The target is a DUF1778 domain-containing protein from Rhodobacterales.

Target sequence: MKDNTLAKGAPLGLARRINDLTASELHEFVQARLYERELHLIVRQLNDAVLSRVPDQSSAARAALSRLGFAD

Starting minibinder sequence: MSEELRRRLLRVLDRRISANADLKARAEAGEAPVDPRVVEAVAEELRRVRGAVERGESSEEVIERAIAYAARPEEIEEGEREAAQ

Folding the sequences together gives this model.
């Protein structure tokens, strides 16, 4: 990590980022995460956010998962 | 990995893959608000992981991927409630 460590426990930012992407940007995001072997980490973080006790965070994460095809 | 876990992962991954295929078809028909290209990219990953699990691969990475993709929020919620008691 760089000397100025970024906050890793900010799941709302991840969900918002995914929800704000256009369709093409989301497709590129997914391809990049697959190339880096990190998509499963994104999915895990979103699932954790769904279970948070913060309604905005949970709602955003459910929307993000739906955009990725995980609409259960 | 144990044979029980492997069978469970295959069952859940198959359900996820099937649901994802239905979603893609609906998206292509204009009946779902999701990009079918995104759905297909995820489906390819699900099939890769399913194949590895089926072949008996038990690396930590394969197991982590399978669990992450197979997880359902309601199942995670149940486990957390039980742990909190």
């Amino acid at each position: 990590m760089k000397d100025n460590t970024l906050a890793k426990g900010a799941p709302l930012g991840l969900a918002r980022r995914i929800n704000d992407l256009t369709a093409s940007e989301l497709h590129e995001f997914v391809q990049a995460r697959l190339y880096e072997r990190e998509l499963h980490l994104i999915v895990r973080q979103l699932n954790d956010a769904v279970l948070s006790r913060v309604p905005d965070q949970s709602s955003a994460a459910r929307a993000a998962l739906s955009r990725l095809g995980f609409a259960d | 990995m144990s044979e029980e876990l492997r069978r469970r992962l295959l069952r859940v991954l198959d359900r996820r893959i099937s649901a994802n295929a239905d979603l893609k078809a609906r998206a292509e028909a204009g009946e779902a608000p999701v990009d079918p290209r995104v759905v297909e990219a995820v489906a390819e990953e699900l099939r890769r992981v399913r194949g590895a699990v089926e072949r008996g691969e038990s690396s930590e990475e394969v197991i982590e991927r399978a669990i992450a993709y197979a997880a359902r929020p309601e199942e995670i919620e149940e486990g957390e409630r039980e742990a909190a008691q």

All structures and binding effects described here are computed predictions, and none has been measured.

The first design carries D35E and V42T, which probably leave the binder holding the target about as tightly as the starting sequence, the initial baseline. In a binder loop, Glu35 rests on target Ala23 as Asp35 did. In helix 2, Thr42 is similar in shape to valine and stays against target Phe70, while adding a hydrogen bond to the backbone of target Leu68. Binder Arg72 now meets target Asp72, but binder Glu74 brings a like charge near that same residue, so gains and costs may cancel. Neither substitution is kept.

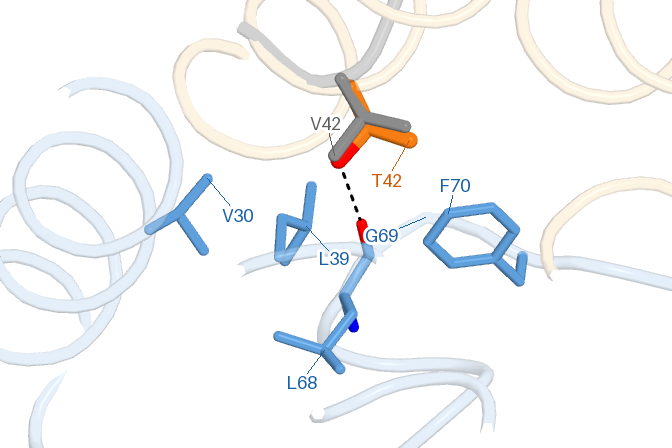
V42T near target Leu68, Gly69 and Phe70, with the old side chain in gray, the new one in orange and target residues in blue. Dashes in these pictures mark polar contacts in a single prediction; the description keeps to bonds found in a majority of the models.

With R37N, the binder is predicted to bind the target much as before. Asn37, in helix 2, lies against target His27 just as the arginine did, suggesting that this contact needs neither a long side chain nor a positive charge. The baseline is unchanged.

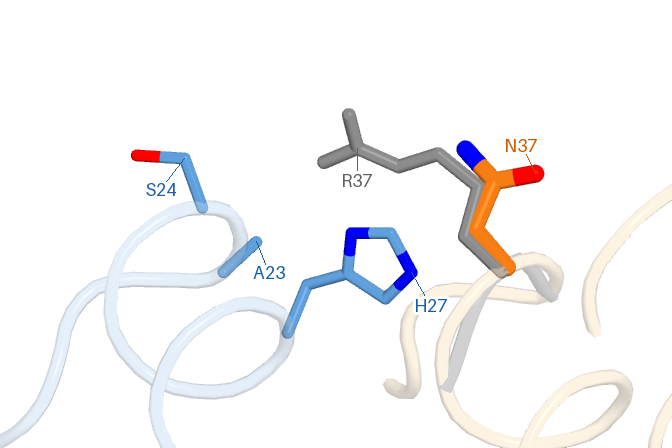
R37N beside target Ala23, Ser24 and His27.

For N20Q with R65Q, the computed verdict is improved binding. In binder helix 1, Asn20 only grazed target Gly69; the longer Gln20 packs against it and hydrogen-bonds to the backbone of target Leu68. In helix 3, Gln65 keeps the contact with target His40 while removing a positive charge from beside target Arg37. Better reach and reduced repulsion could both contribute, although binder Tyr69 loses contact with target Phe70. Both substitutions enter the baseline.

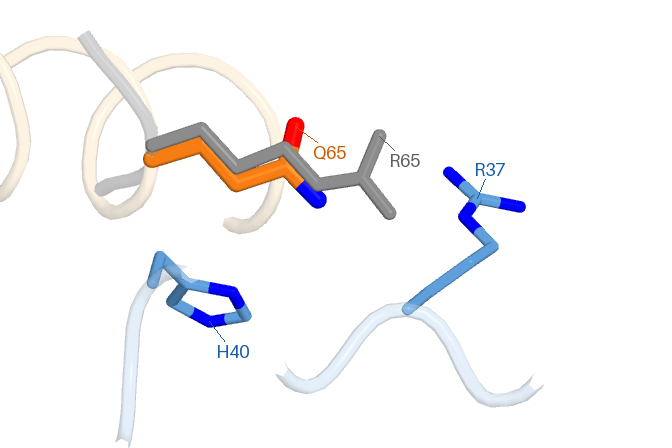
R65Q beside target Arg37 and His40.

Once D35A and R72K are made, binding is expected to fall far below the baseline. Both are in binder loops. Ala35 only brushes target Ala23, and Lys72, though still positive, does not maintain the salt bridge that arginine made with target Asp72. Binder Gln20 also loses its hydrogen bond, while Tyr69 regains target Phe70. The lost contacts plausibly explain the drop, but it cannot be assigned to either substitution alone.

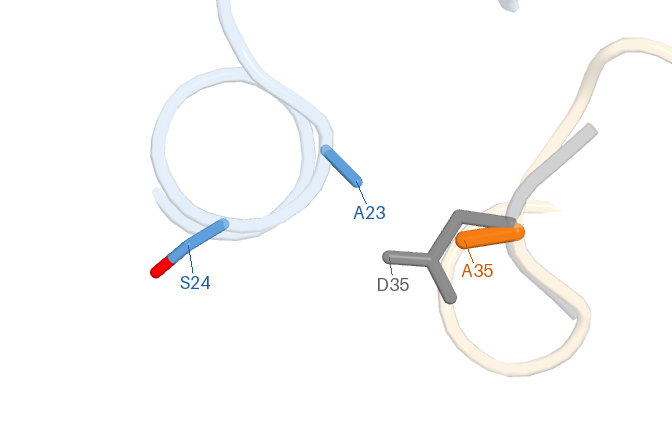
D35A beside target Ala23 and Ser24.

When D35E and E75I are introduced into the baseline, modelled binding is essentially unchanged. Binder Glu35 again preserves the contact with target Ala23, so either acidic side chain appears acceptable there. Position 75, in helix 4, has no lasting contact with the target as glutamate or isoleucine. Binder Pro73 loses its contact with target Leu51 at no evident net cost. The pair is not retained.

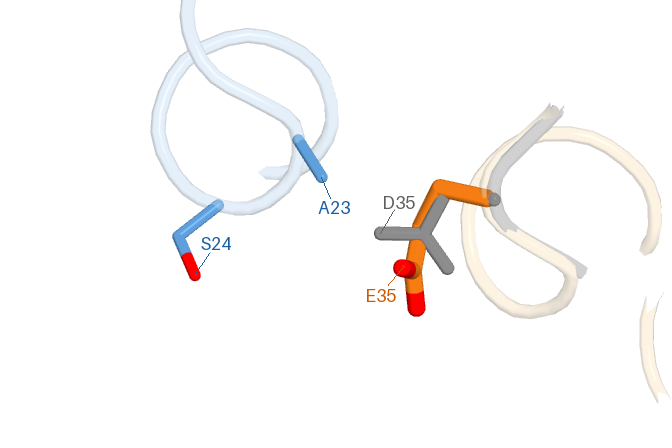
D35E beside target Ala23 and Ser24.

Assessed with V34E and V38F, the binder is predicted to underperform the baseline by a wide margin. Val38, in helix 2, sat against target Leu26, His27 and Leu68; the larger Phe38 exchanges Leu26 for Val30. Loop residue 34, previously skimming target Ser66 and Arg67, now skims only Ser66. Binder Leu46 and Tyr69 gain target Phe70, but the Gln20 hydrogen bond and the packing of binder Leu23 and Asp35 disappear. The aromatic ring may be shifting the binder, though the new charge could also matter.

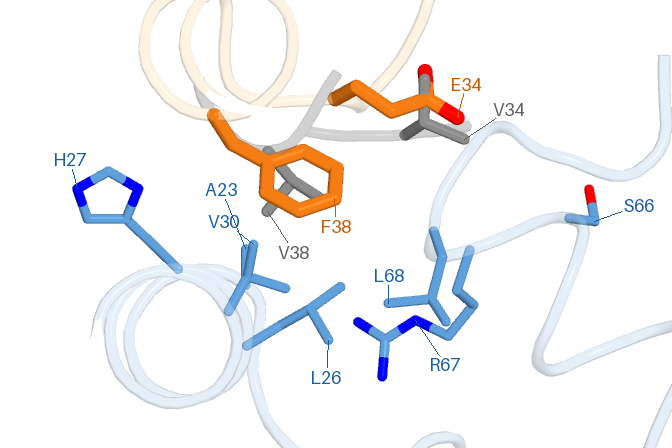
V38F and V34E among target Leu26, His27, Val30, Ser66, Arg67 and Leu68.

The next design, Q20I with L23P, probably binds the target less tightly than the baseline. Binder Ile20 still covers target Gly69, but its side chain cannot hydrogen-bond to Leu68. Pro23 gives up leucine's contact with Gly69 and, lacking a backbone amide hydrogen, may disturb helix 1. Binder Val38 also loses target Leu68. New contacts from binder Arg26, Glu31 and Leu46 to target Ser66, Ala71 and Phe70, respectively, apparently do not compensate.

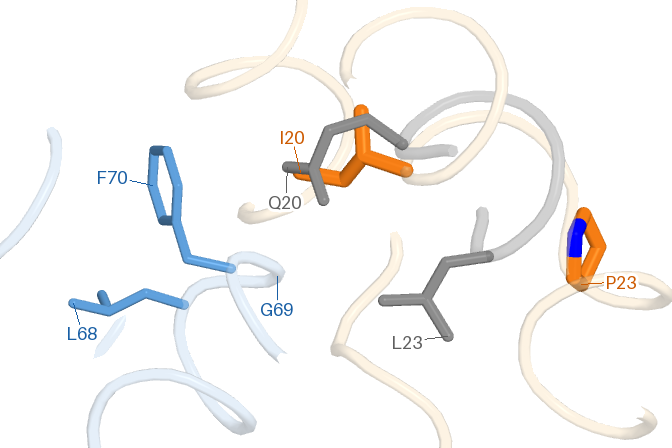
Q20I and L23P beside target Leu68, Gly69 and Phe70.

With V38I and Q65R, the binder is expected to engage the target less readily than the baseline. Binder Ile38 touches the same target residues as valine: Leu26, His27 and Leu68. Arg65 remains on target His40 but returns a positive charge to the vicinity of target Arg37. Repulsion would fit both this loss and the earlier gain when Arg65 was replaced, although neither design isolates position 65.

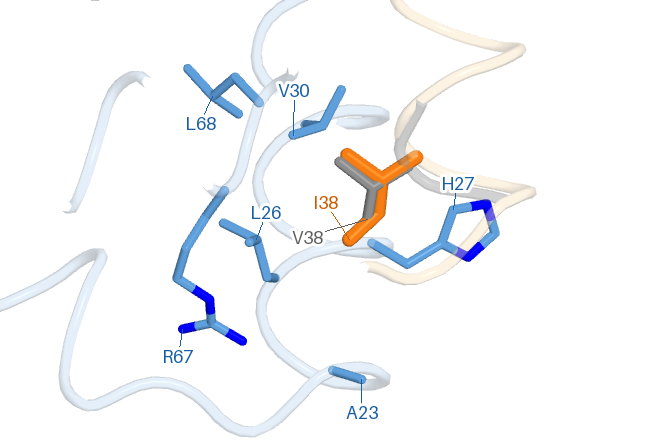
V38I among target Leu26, His27, Val30 and Leu68.

For S58D with G79L, the predicted verdict is stronger binding. Neither loop position 58 nor helix 4 position 79 makes a persistent target contact, before or after. The gains appear elsewhere: the backbone of binder Ala68 hydrogen-bonds to target Asn47, and target Arg44 acquires both packing from binder Ile76 and a salt bridge with Glu80. Leucine favors helices far more than glycine does, so it may steady helix 4, but a contribution from Asp58 cannot be excluded. This design becomes the baseline.

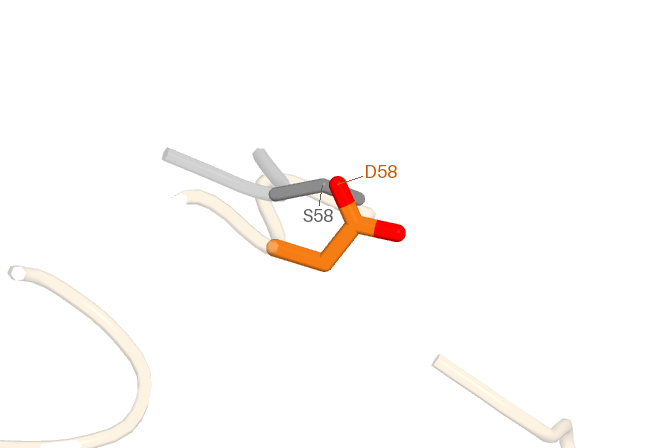
S58D, with no target residue near enough to be drawn.

Once R16H and R37F are in place, binding is expected to decrease sharply relative to the new baseline. In helix 1, Arg16 lay against target Phe70, a contact the shorter histidine does not sustain. Binder Phe37 keeps the contact with target His27. Target Leu68 loses both the hydrogen bond from binder Gln20 and the packing from Val38, suggesting that the disturbance spreads beyond the substituted sites.

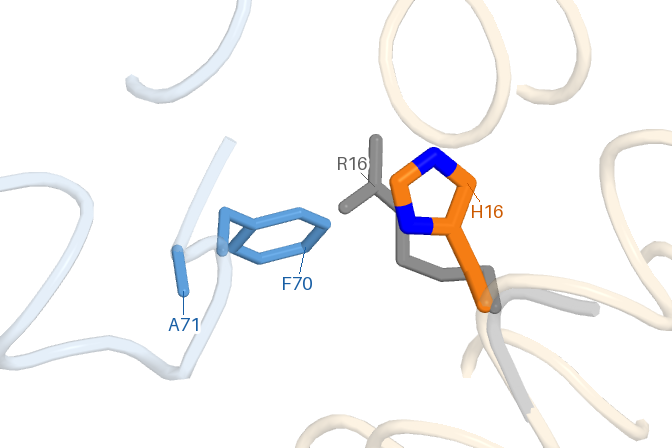
R16H beside target Phe70 and Ala71.

When L23I and A41T are introduced, predicted binding stays about level with the baseline. Binder residue 23 trades target Gly69 for Ala71. In helix 2, Ala41 made only glancing contact with target Val30, Gln31 and Leu34, whereas Thr41 hydrogen-bonds to target His27. Binder Val34 also settles on target Arg67. These added contacts bring no clear benefit, perhaps because the new hydrogen bond merely replaces one to water. The baseline stands.

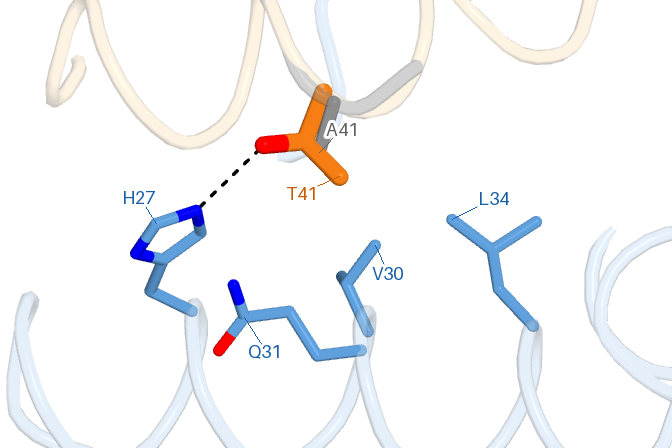
A41T among target His27, Val30, Gln31 and Leu34.

Assessed with R16D alone, the binder underperforms the baseline in the prediction. The short, acidic Asp16 loses target Phe70, and binder Ala68 loses its hydrogen bond to target Asn47, although Gln20 gains one to the backbone of target Gly69. This single substitution supports a role for binder Arg16, whose long chain and flat, cationic end are well suited to an aromatic ring.

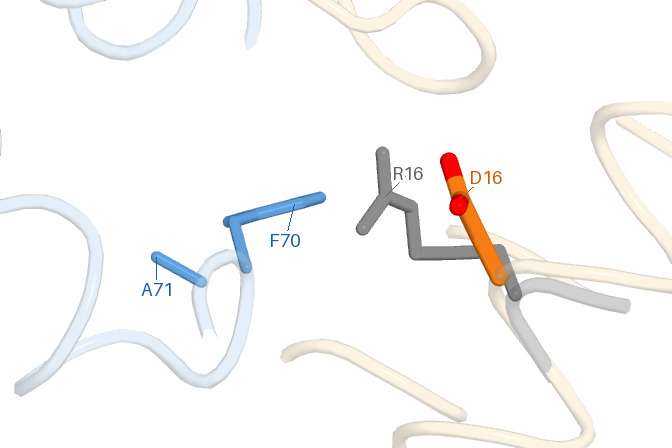
R16D beside target Phe70 and Ala71.

Together, Q65H and R72I probably loosen the binder's hold on the target. Binder His65 stays against target His40 and adds a hydrogen bond to it, but the uncharged Ile72 forfeits the salt bridge with target Asp72. As with R72K, losing that bridge accompanies a poorer prediction, which points to binder Arg72 without separating it from the accompanying substitutions.

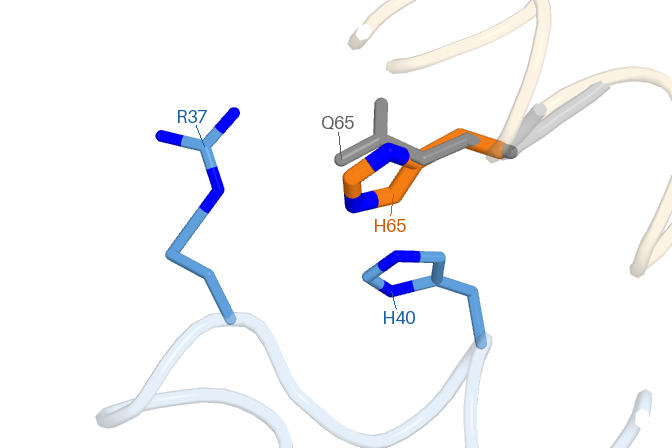
Q65H beside target Arg37 and His40.

With E45S and E61K, the binder is modelled to bind far less readily than the baseline. In helix 2, the small Ser45 retains little of glutamate's packing on target Leu34. In helix 3, Glu61 formed a salt bridge with target Arg37; Lys61 reverses the charge and hydrogen-bonds to that residue's backbone instead. Binder Gln20 also loses target Leu68 and Gly69, and Asp35 loses target Ala23. Reduced packing and poorer charge matching may both be responsible.

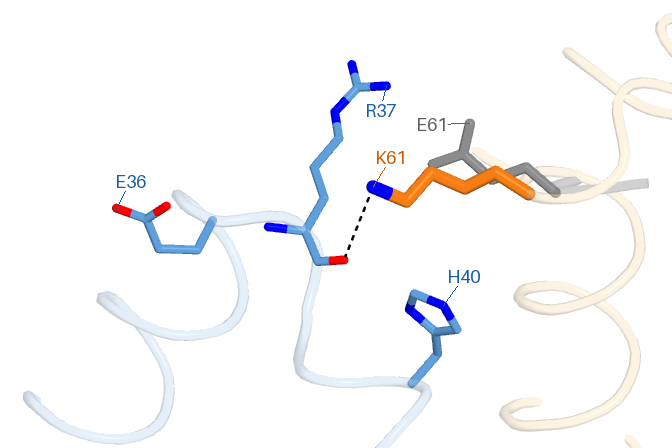
E61K beside target Glu36, Arg37 and His40.

For A25R, the computed verdict is that binding holds steady. This helix 1 position has no stable target contact with either side chain, which probably explains why the added size and charge matter little. Ala25 remains in the baseline.

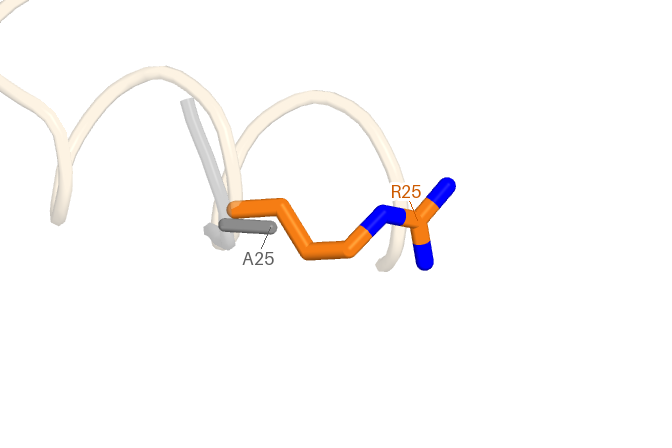
A25R, with no target residue near enough to be drawn.

Once Q20L is made, binding is expected to increase relative to the baseline. Binder Leu20 keeps the packing on target Gly69 and gives up the hydrogen bond to the Leu68 backbone, so that bond is dispensable here, despite its loss in several poorer designs. No new contact accounts for the gain. Leucine may be cheaper to bury against glycine than a polar amide, and it suits a helix. The earlier Ile20 is not a clean comparison because it came with Pro23. Leu20 is carried forward.

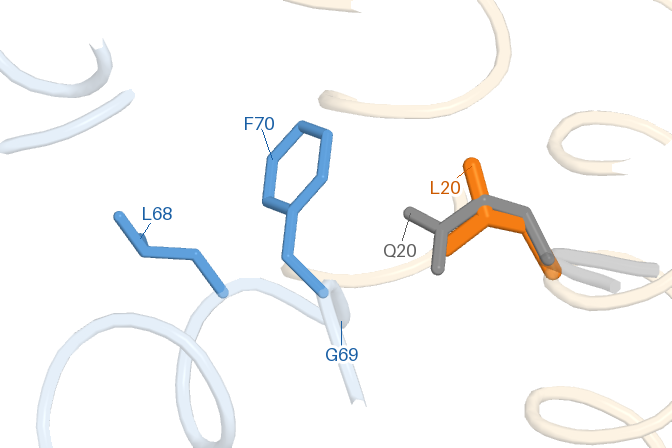
Q20L beside target Leu68, Gly69 and Phe70.

When R37Y and L46Y are introduced into this baseline, predicted binding is greatly weakened. Both lie in binder helix 2. Tyr37 stays on target His27 but lacks arginine's hydrogen bond to target Ser24, while Tyr46 meets target Phe70 as leucine did. Binder Ala68 loses its hydrogen bond to target Asn47. The bulky rings may alter how the helices sit, though the contacts only partly explain so large a drop.

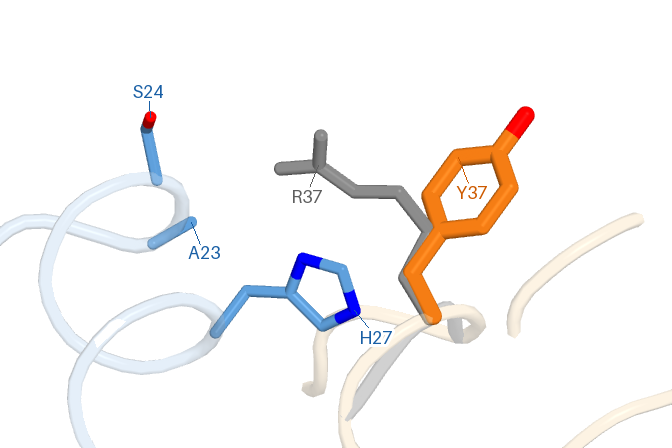
R37Y beside target Ala23, Ser24 and His27.

The best design overall is the one produced by Q20L, which differs from the start by N20L, S58D, R65Q and G79L. It is predicted to bind far better than the starting binder, and its interface is modelled with confidence.

Final sequence: MSEELRRRLLRVLDRRISALADLKARAEAGEAPVDPRVVEAVAEELRRVRGAVERGEDSEEVIEQAIAYAARPEEIEELEREAAQ

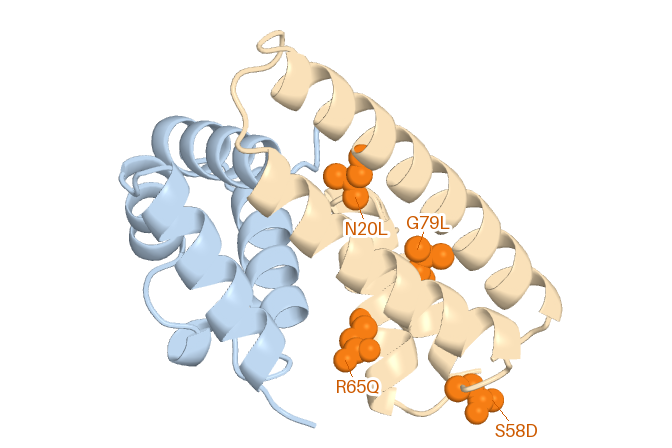
The final complex, with the target in pale blue, the binder in pale orange and side chains that differ from the start as orange spheres.

Against this target, the predictions favor aliphatic packing around target Leu68, Gly69 and Phe70, supplied by binder Leu20, Val38, Val42 and Leu46, with the long Arg16 also on Phe70. Binder Tyr69, never varied, spans target Leu39, His40, Val43 and Phe70. Near target Arg37 and His40, the favored designs have a neutral Gln65 and an acidic Glu61. They also carry Asp58 and the helix-favoring Leu79, alongside contacts from binder Ile76 and Glu80 to target Arg44 and from Ala68 to target Asn47. They retain an acid at binder position 35, Glu45 against target Leu34, and Arg72, although the Glu61 and Arg72 salt bridges are not evident in the final model.

The predictions disfavor aspartate at binder position 16. On the less certain evidence of paired substitutions, they also disfavor positive charge at binder positions 61 and 65, aromatic rings at 37, 38 and 46, small side chains at 35 and 45, proline at 23 and replacement of Arg72. An extra hydrogen bond is not by itself a reliable route to stronger predicted binding.